Side-chain edits to an antibody Fv against a DUF6314 protein

The target is a DUF6314 domain-containing protein from Alphaproteobacteria.

Target sequence: MSVLDRFEGRWALKRDIFDLDSNWTGKLVGEAVFRRVGDWLELNERGTLKFAGLQAMEATRRYLWTSRDGLIDVHFDDERFFHRFDPSLPVAEASHLCEADLYDVRYVFDDADHWRAEWRVVGPRKDYRMVSRHSR

Starting Fv, numbered sequentially along each chain: VH: QVQLVQSGAEVKKPGASVKVSCKAFGYTFTKFTTHWVRQAPGQGLEWVGWIKRGNGNTNYAQKFQGRVTMTRDTSISTAYMELSRLRSDDTAVYYCAREMIYTGALDIWGQGTMVTVSS VL: DIQMTQSPSSVSASVGDRVTIACRASEKDSLKLNWYQQRPGKAPQLLIYAASNLQSGVPSRFSGSGSGTDFTLTINSLQPEDFATYYCQQNKKNSFTFGGGTKLEIK

In silico complex, binder last:
Amino acid sequence: MSVLDRFEGRWALKRDIFDLDSNWTGKLVGEAVFRRVGDWLELNERGTLKFAGLQAMEATRRYLWTSRDGLIDVHFDDERFFHRFDPSLPVAEASHLCEADLYDVRYVFDDADHWRAEWRVVGPRKDYRMVSRHSR
Amino acid sequence: QVQLVQSGAEVKKPGASVKVSCKAFGYTFTKFTTHWVRQAPGQGLEWVGWIKRGNGNTNYAQKFQGRVTMTRDTSISTAYMELSRLRSDDTAVYYCAREMIYTGALDIWGQGTMVTVSS
Amino acid sequence: DIQMTQSPSSVSASVGDRVTIACRASEKDSLKLNWYQQRPGKAPQLLIYAASNLQSGVPSRFSGSGSGTDFTLTINSLQPEDFATYYCQQNKKNSFTFGGGTKLEIK
């Protein structure tokens, strides 16, 4: 079947954010839900983001995943291409330059029910590392 | 309890400079980027610039390049905006506002400082 | 810089009506749009961040939606206190741009 099939369903999402501009850490607890919608695998992330001393913020994000030649293409919710990775590798890396922001990601697949995305994001208003952990 | 309090109204002549202050209360000032936004009488909101959390780097709207300087004093949790070579069309209310981390949303606003430029 | 076009520039409506305000960006943005309310003589207040998230303390009759270049703010069951001017705001990269505003008048 498709390389997308392994992701389908509901995942617990735990995220650590390390803001390098302020040396401030944040945490998100929520869920990531992958559903088939036409030719896409739609990813919906939802959770509560907390930094110490700040009121909790709702965080939502939608991405669209598709596959081509055994690779996964990740798109933003408006269908613009974001990055591509090889889900068959135990560690897969990708980069994307969006305007002045550079996104580097490293996907790590520990097993079928545990995987994470490790991000480094650098730009004029952003300088952070983020680890998004998925489990079910 | 979380608030931004700005300095009082200013009346200036063309060619002068004005410096507006914005003091933060109830939060760790250096963890948030502070913006300045102005509004001429009867007009919409116009972004002037920001001073970045952490290192204090600045960015200004192109319209204000060379005339605006944004600074801060982290020891007293205060941001400043100085606008030089004032013109009558700089007459506006100047707001400072706090940016929520990563969203670009301005969640806390000062009360505004009226700057009137007249001959 | 990204230009933000709001429509309509003004609207008259009755208490209880459903009002929709549109905001269009001149380019696509990976970040969602923010919405503000400004009552006469007051500082603006954040209503919605990242296109669809309600700020704490904002009534549930407000909602936001959209992505890419086209965004909307909806007020369900308009109340007298909703008389104000509404602004969208784009925050791409290191530059910020506000829409021109939509003045909401109660009939």
């Amino acid at each position: 079947m498709s390389v997308l099939d392994r992701f389908e369903g509901r995942w617990a999402l735990k995220r650590d954010i390390f803001d390098l501009d302020s040396n401030w850490t944040g945490k998100l607890v929520g869920e990531a839900v992958f559903r088939r919608v036409g030719d896409w695998l739609e990813l919906n992330e939802r959770g509560t983001l907390k930094f110490a001393g700040l009121q909790a913020m709702e965080a939502t994000r939608r991405y669209l995943w598709t596959s081509r030649d055994g690779l996964i293409d990740v798109h933003f919710d408006d269908e613009r291409f974001f990055h591509r990775f090889d889900p068959s590798l135990p560690v897969a890396e990708a980069s994307h330059l969006c305007e002045a922001d550079l996104y580097d990601v490293r996907y790590v697949f520990d097993d079928a029910d545990h995987w994470r995305a490790e991000w480094r994001v650098v730009g004029p208003r952003k300088d952070y590392r983020m680890v998004s952990r998925h489990s079910r | 309890q979380v608030q931004l309090v700005q300095s009082g109204a200013e009346v200036k002549k063309p060619g002068a400079s004005v410096k507006v202050s914005c003091k933060a209360f109830g939060y760790t000032f250096t963890k948030f980027t502070t913006h300045w936004v102005r509004q001429a009488p009867g007009q919409g909101l116009e972004w002037v610039g920001w001073i970045k959390r952490g290192n204090g780097n600045t960015n200004y709207a192109q319209k204000f390049q060379g005339r605006v300087t944004m600074t801060r004093d982290t020891s007293i949790s205060t941001a400043y905006m100085e606008l030089s070579r004032l013109r009558s069309d700089d007459t506006a209310v100047y707001y400072c506002a706090r940016e929520m981390i990563y969203t670009g949303a301005l969640d806390i606003w000062g009360q505004g400082t009226m700057v009137t430029v007249s001959s | 810089d990204i230009q933000m076009t709001q429509s309509p520039s003004s609207v008259s409506a009755s208490v209880g009506d459903r009002v929709t305000i549109a905001c269009r960006a001149s380019e696509k943005d990976s970040l969602k749009l923010n919405w503000y309310q400004q009552r006469p003589g007051k500082a603006p207040q954040l209503l919605i961040y990242a296109a669809s998230n309600l700020q704490s303390g904002v009534p549930s009759r407000f909602s936001g939606s959209g992505s890419g270049t086209d965004f909307t703010l909806t007020i369900n069951s308009l109340q007298p206190e909703d008389f104000a001017t509404y602004y969208c705001q784009q925050n791409k990269k290191n530059s910020f741009t506000f829409g021109g505003g939509t003045k909401l008048e109660i009939k």

All structures and binding effects here are computed predictions, not bench measurements.

The first mutant is VH Thr30Val + VL Ser52Thr. VH Thr30, in CDR-H1, only grazes target Ser22, and VL Ser52, in CDR-L2, grazes target Thr60. This binder is predicted to stick far worse than the start, which remains the working design. It has no reliable bound structure, and such faint original contacts do not explain the loss.

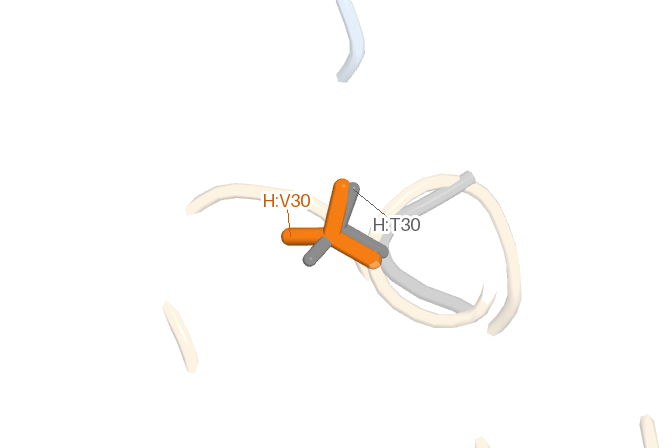
VH Thr30Val laid onto the earlier pose, with the old side chain gray, the new one orange and no target residue (blue in close-ups) near enough to draw. Here and below, any dashes link polar atoms that lie close in one sampled model; the description keeps to bonds found in a majority of the models.

Next is VL Asp29Glu + Leu31Gly, in CDR-L1. The Asp29 backbone hydrogen-bonds to target Arg80, while Leu31 brushes target Arg125 and Lys126. Carrying both edits, the binder is expected to attach about as firmly as before, and neither is kept. VL Glu29 only skims target Asp78 and Arg80, and VL Gly31 skims target Arg61, suggesting that the original contacts contribute little.

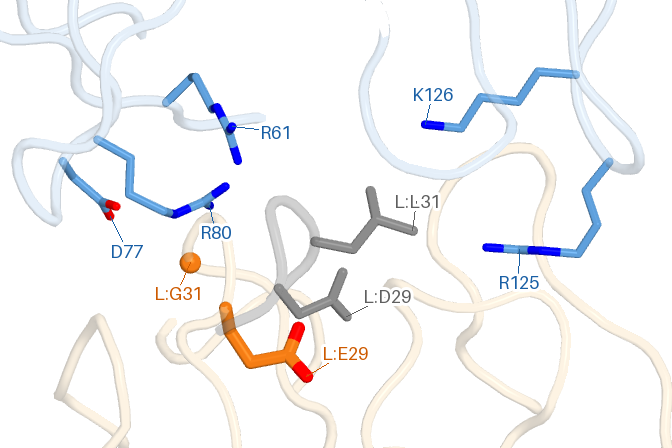
VL Asp29Glu + Leu31Gly with target Arg61, Asp77, Arg80, Arg125 and Lys126.

VH Gly104Arg puts a long, positive side chain in CDR-H3, where glycine lightly touches target Arg125. On this prediction, binding would be much weaker, so the edit is dropped. No dependable complex emerges, but arginine could plausibly crowd and repel the target's Arg125.

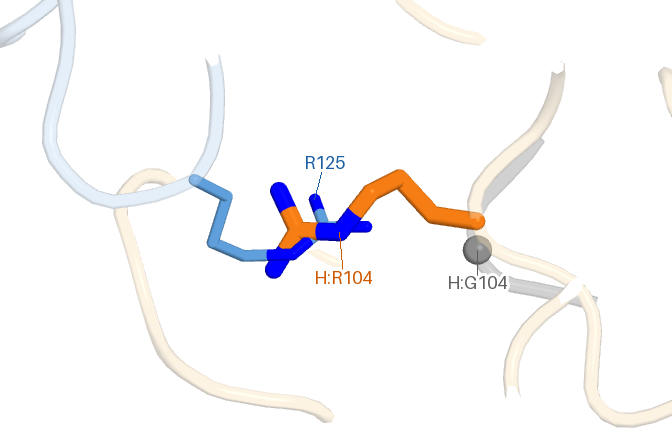
VH Gly104Arg laid onto the earlier pose, with target Arg125.

VH Lys31Arg + Glu99Thr changes two charged residues. Lys31, in CDR-H1, lies against target Ser22 and Trp24 and hydrogen-bonds to the Ser22 backbone. Glu99, in CDR-H3, forms a salt bridge with target Arg125. The mutant is predicted to lose much of its affinity and is set aside. Its placement is uncertain, and the cause could be the missing negative charge, arginine's broader tip, or both.

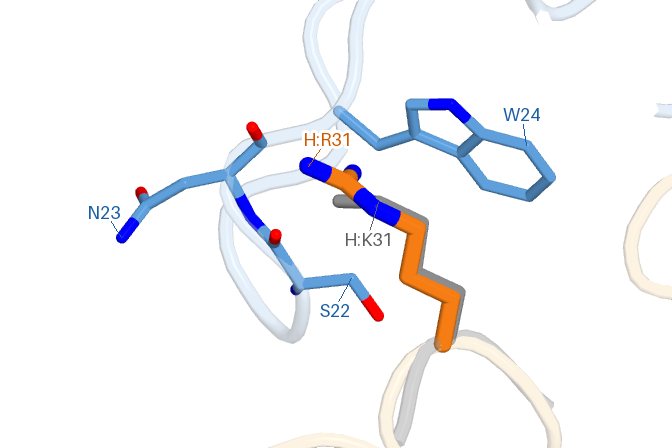
VH Lys31Arg laid onto the earlier pose, with target Ser22, Asn23 and Trp24.

VH Gly104Glu + VL Asn53Arg replaces the glycine beside target Arg125 and a CDR-L2 asparagine that grazes target Glu58 and Thr60. The mutant is modelled as about as good a binder as the working design, which stays unchanged. VH Glu104 makes a salt bridge with target Arg125, and VL Arg53 makes one with target Glu58. However, Arg53 also approaches the like-charged target Arg46, VH Arg53 loses its bridge to target Asp21, and VH Tyr102 lets go of target Asp19. The gains and losses may simply cancel.

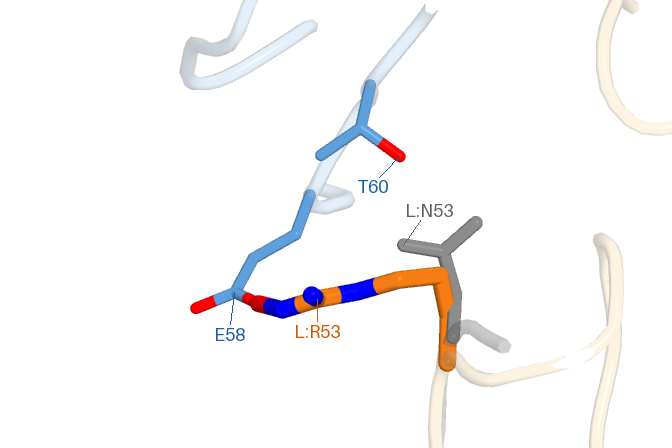
VL Asn53Arg with target Glu58 and Thr60.

VL Ser52Tyr places a large ring where serine just reaches target Thr60. The resulting binder is predicted to stick about as well as the working design and is not adopted. Tyrosine still only grazes Thr60, so its bulk apparently finds little to cover. Nearby VL residues gain contact with target Glu58, Asp77 and Asp78, while VL Lys92 loses its salt bridge to target Glu99.

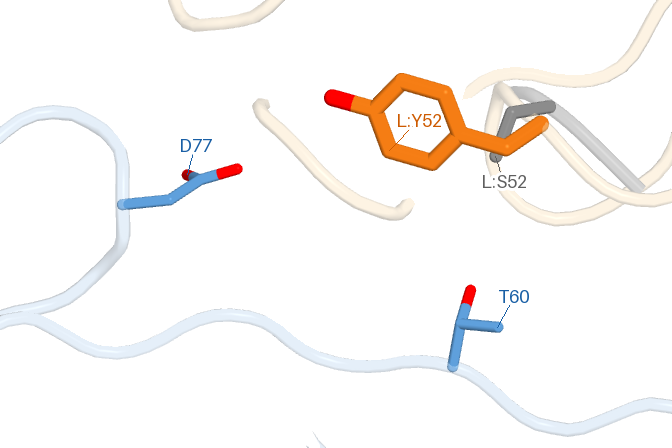
VL Ser52Tyr with target Thr60 and Asp77.

VH Lys31Arg + Tyr102Phe alters the lysine on target Ser22 and Trp24 and removes a CDR-H3 hydroxyl. Tyr102 rests against target Ile17, Asp19, Phe51 and Tyr128, and hydrogen-bonds to Asp19. With these edits, the binder is expected to attach far less firmly, and both are discarded. No clear binding mode is found. Either conservative swap could disturb a hydrogen bond, but their effects cannot be separated.

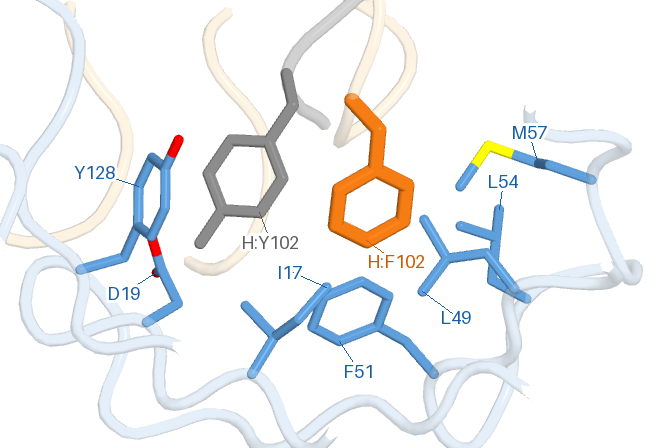
VH Tyr102Phe laid onto the earlier pose, with target residues including Ile17, Asp19, Phe51 and Tyr128.

VH Thr103Phe + VL Phe96Leu adds a ring to CDR-H3 and takes one from CDR-L3. Thr103 has no consistent target contact, while Phe96 leans on target Arg125. The prediction is much stronger binding, and this becomes the working design. VH Phe103 now covers target Leu49, Met57 and Ala59, whereas VL Leu96 hardly reaches Arg125. VH Tyr102 switches its hydrogen bond from target Asp19 to Arg15, and VH Arg53 gains bonds to target Tyr128 and the Arg125 backbone. Burying a nonpolar patch under the new ring is the likeliest explanation, although neither edit is tested alone.

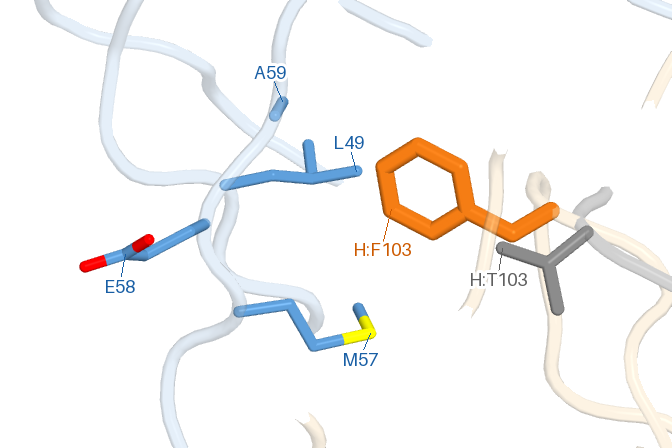
VH Thr103Phe with target Leu49, Met57, Glu58 and Ala59.

VH Trp50Pro + VL Asn94Met changes two residues on one target loop: Trp50, in CDR-H2, presses against target Arg125, and Asn94, in CDR-L3, against target Pro124. The mutant is computed to be a far worse binder and is left behind. It cannot be placed reliably. Proline removes a broad aromatic face and may distort the VH backbone, though the methionine could also contribute.

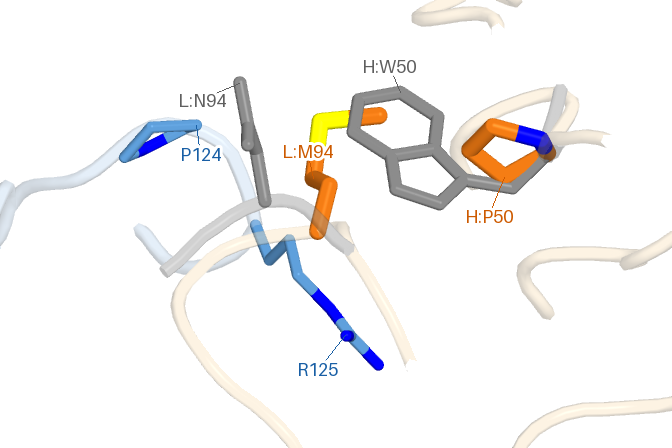
VH Trp50Pro + VL Asn94Met laid onto the earlier pose, with target Pro124 and Arg125.

VL Asp29Ile + Asn53Ala makes two polar positions nonpolar. In the working design, Asp29 only brushes target Arg80, and Asn53 hydrogen-bonds to target Thr60. The binder bearing this pair is predicted to stick far worse, so neither edit is retained. There is no trustworthy complex to inspect. Alanine cannot supply a side-chain hydrogen bond, which may matter, but a cost from isoleucine is not excluded.

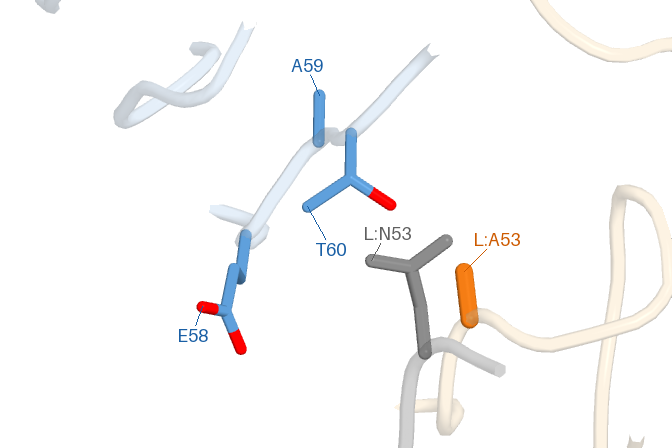
VL Asn53Ala with target Glu58, Ala59 and Thr60.

VH Lys31Ser + Tyr102Phe shortens the side chain on target Ser22 and Trp24 and removes the tyrosine hydroxyl. Tyr102 now hydrogen-bonds to target Arg15, contacts target Ile17, Leu49 and Met130, and bonds through its backbone to target Tyr128. The binder is expected to attach much less firmly, and the working design stands. The bound geometry is unresolved, but serine probably covers less of Trp24, and phenylalanine has no hydroxyl to offer Arg15.

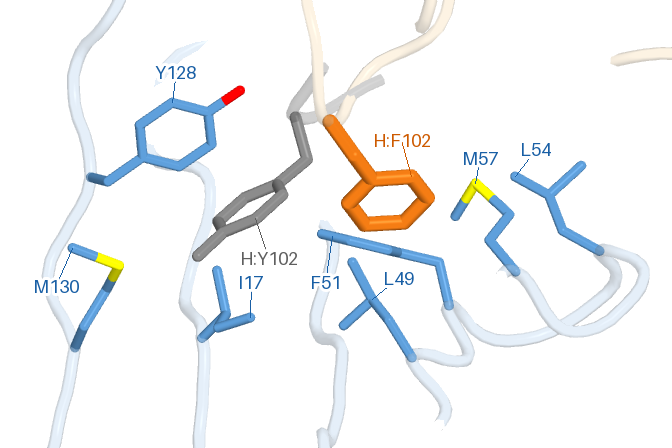
VH Tyr102Phe laid onto the earlier pose, with target residues including Ile17, Leu49, Tyr128 and Met130.

VL Asn53Asp turns the amide that hydrogen-bonds to target Thr60 into a similarly sized acid. On this prediction, binding would be far weaker, and the edit is rejected. No convincing complex forms in the model. Aspartate lacks the amide's hydrogen-bond donor and brings negative charge near target Glu58. That explanation would fit the earlier tolerance of arginine, albeit in a different background.

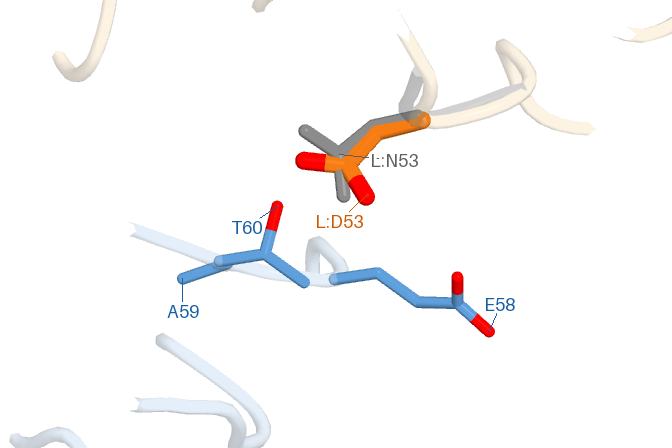
VL Asn53Asp laid onto the earlier pose, with target Glu58, Ala59 and Thr60.

VH Glu99Asp + Phe103Trp shortens the acid paired with target Arg125 and enlarges the ring on target Leu49, Met57 and Ala59. The mutant is predicted to lose a great deal of affinity and is not kept. Its contacts cannot be assigned with confidence. Since charge and aromatic character are preserved, reach or shape probably matters at one or both positions.

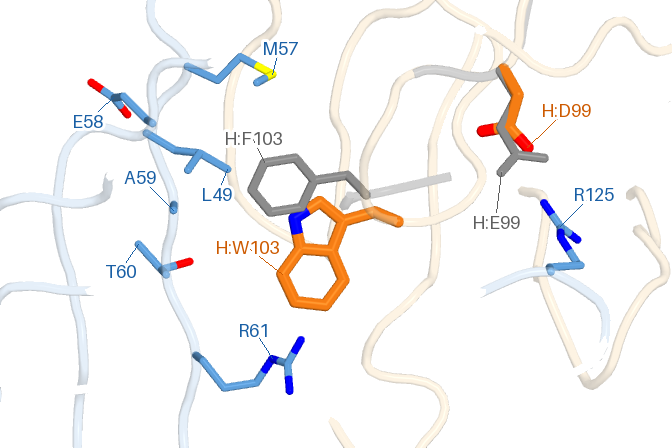
VH Glu99Asp + Phe103Trp laid onto the earlier pose, with target residues including Leu49, Met57, Ala59 and Arg125.

VH Lys31Tyr changes only the lysine that lies along target Trp24 and bonds to the target's Ser22 backbone. It is modelled as a much worse binder, so lysine stays. No settled bound structure results, but a rigid ring seems unable to replace the flexible chain and its charged tip. This isolates position 31 as sensitive, so the earlier losses with VH Tyr102Phe need not come from the hydroxyl.

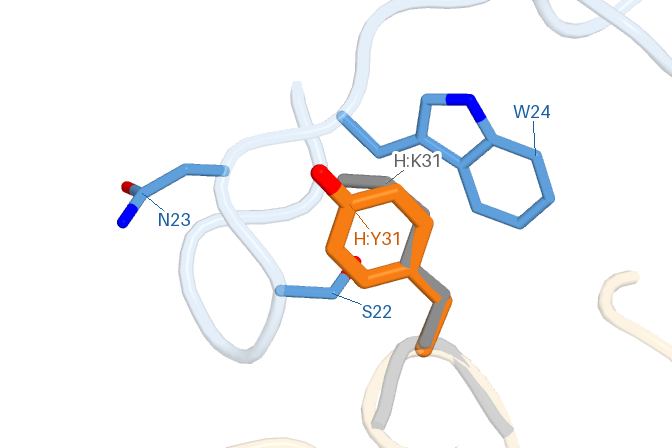
VH Lys31Tyr laid onto the earlier pose, with target Ser22, Asn23 and Trp24.

VL Leu31Asn puts an amide in CDR-L1, where leucine now has no lasting target contact. This binder is predicted to stick better and becomes the working design. Asn31 rests against target Arg61 and hydrogen-bonds to it, so a polar group probably suits this charged surface better than leucine. The gain comes despite VL Lys32 nearing the like-charged target Lys126 and VL Ser95 losing a backbone bond to target Arg125.

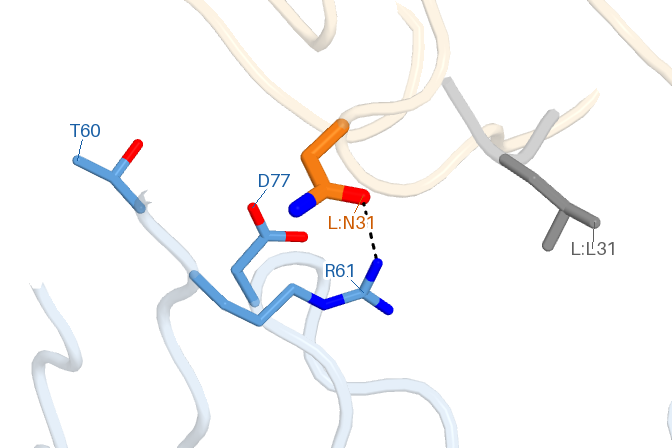
VL Leu31Asn, with the old binder laid onto the new pose beside target Thr60, Arg61 and Asp77.

VH Phe32Tyr + VL Lys28Ser edits the first CDR of each chain. Phe32 sits on target Trp24 and Leu54, while Lys28 contacts target Asp78 and Arg80 and hydrogen-bonds to the Asp78 backbone. Carrying the pair, the binder is expected to attach less firmly, and neither edit goes forward. VL Ser28 hydrogen-bonds to both Asp78 and Arg80, but VH Tyr32 keeps only Trp24, and VH Tyr102 loses its bond to target Arg15. The VH losses may outweigh serine's new bonds.

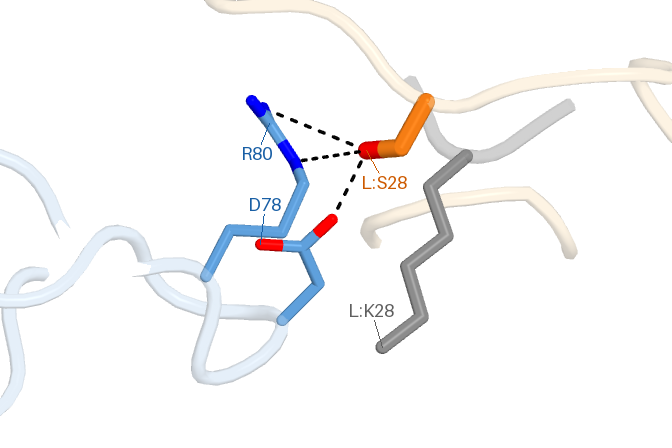
VL Lys28Ser with target Asp78 and Arg80.

VL Asp29Val swaps an acid that skims target Asp78 and Arg80 for a small, branched, nonpolar residue. Binding is predicted to be stronger, and the edit joins the working design. Valine touches the same residues just as lightly, so direct contacts do not explain the gain. Elsewhere, VH Lys52 reaches target Pro124 and VL Asn94 bonds to target Arg125. Removing negative charge near Asp78 may let the Fv settle differently. The result also points toward VL Asn53Ala as the problem in the mutant with the similar isoleucine here, without proving it.

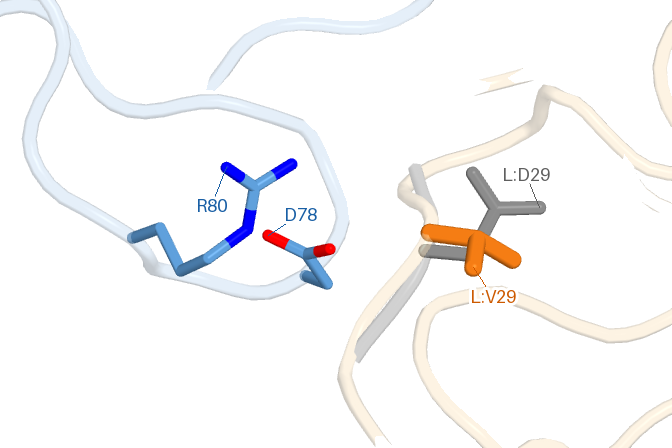
VL Asp29Val with target Asp78 and Arg80.

The best design overall carries VH Thr103Phe + VL Asp29Val + VL Leu31Asn + VL Phe96Leu and is predicted to bind far better than the start.

Final sequence: VH: QVQLVQSGAEVKKPGASVKVSCKAFGYTFTKFTTHWVRQAPGQGLEWVGWIKRGNGNTNYAQKFQGRVTMTRDTSISTAYMELSRLRSDDTAVYYCAREMIYFGALDIWGQGTMVTVSS VL: DIQMTQSPSSVSASVGDRVTIACRASEKVSNKLNWYQQRPGKAPQLLIYAASNLQSGVPSRFSGSGSGTDFTLTINSLQPEDFATYYCQQNKKNSLTFGGGTKLEIK

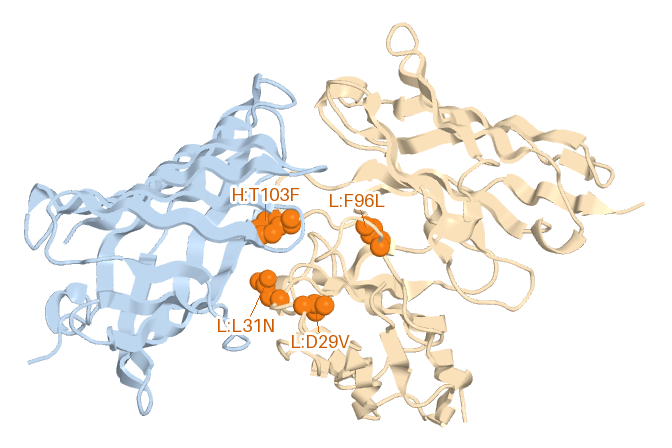
The whole final complex, with the target pale blue, the binder pale orange and the side chains that differ from the start as orange spheres.

Against this target, the predictions favor a hydrophobic CDR-H3 lying across the strands. That means phenylalanine at VH 103 on target Leu49, Met57 and Ala59, alongside VH Met100, Ile101 and Tyr102, with the tyrosine also bonding to target Arg15. They favor keeping VH Lys31 and Phe32 against target Trp24, and VH Trp50 and Glu99 as aromatic and acidic partners for target Arg125. VH Lys52 and Arg53 meet the acidic patch at target Asp19 and Asp21, though no mutant tests them.

In VL, the predictions favor Asn53 for its bond to target Thr60, valine over aspartate at 29, and asparagine over leucine at 31, although its bond to target Arg61 is not evident in the final complex. They argue against arginine at VH 104, tyrosine at VH 31 and aspartate at VL 53, each costly alone. The paired edits also suggest caution with conservative swaps at established contacts, and with adding salt bridges that come at the expense of existing ones.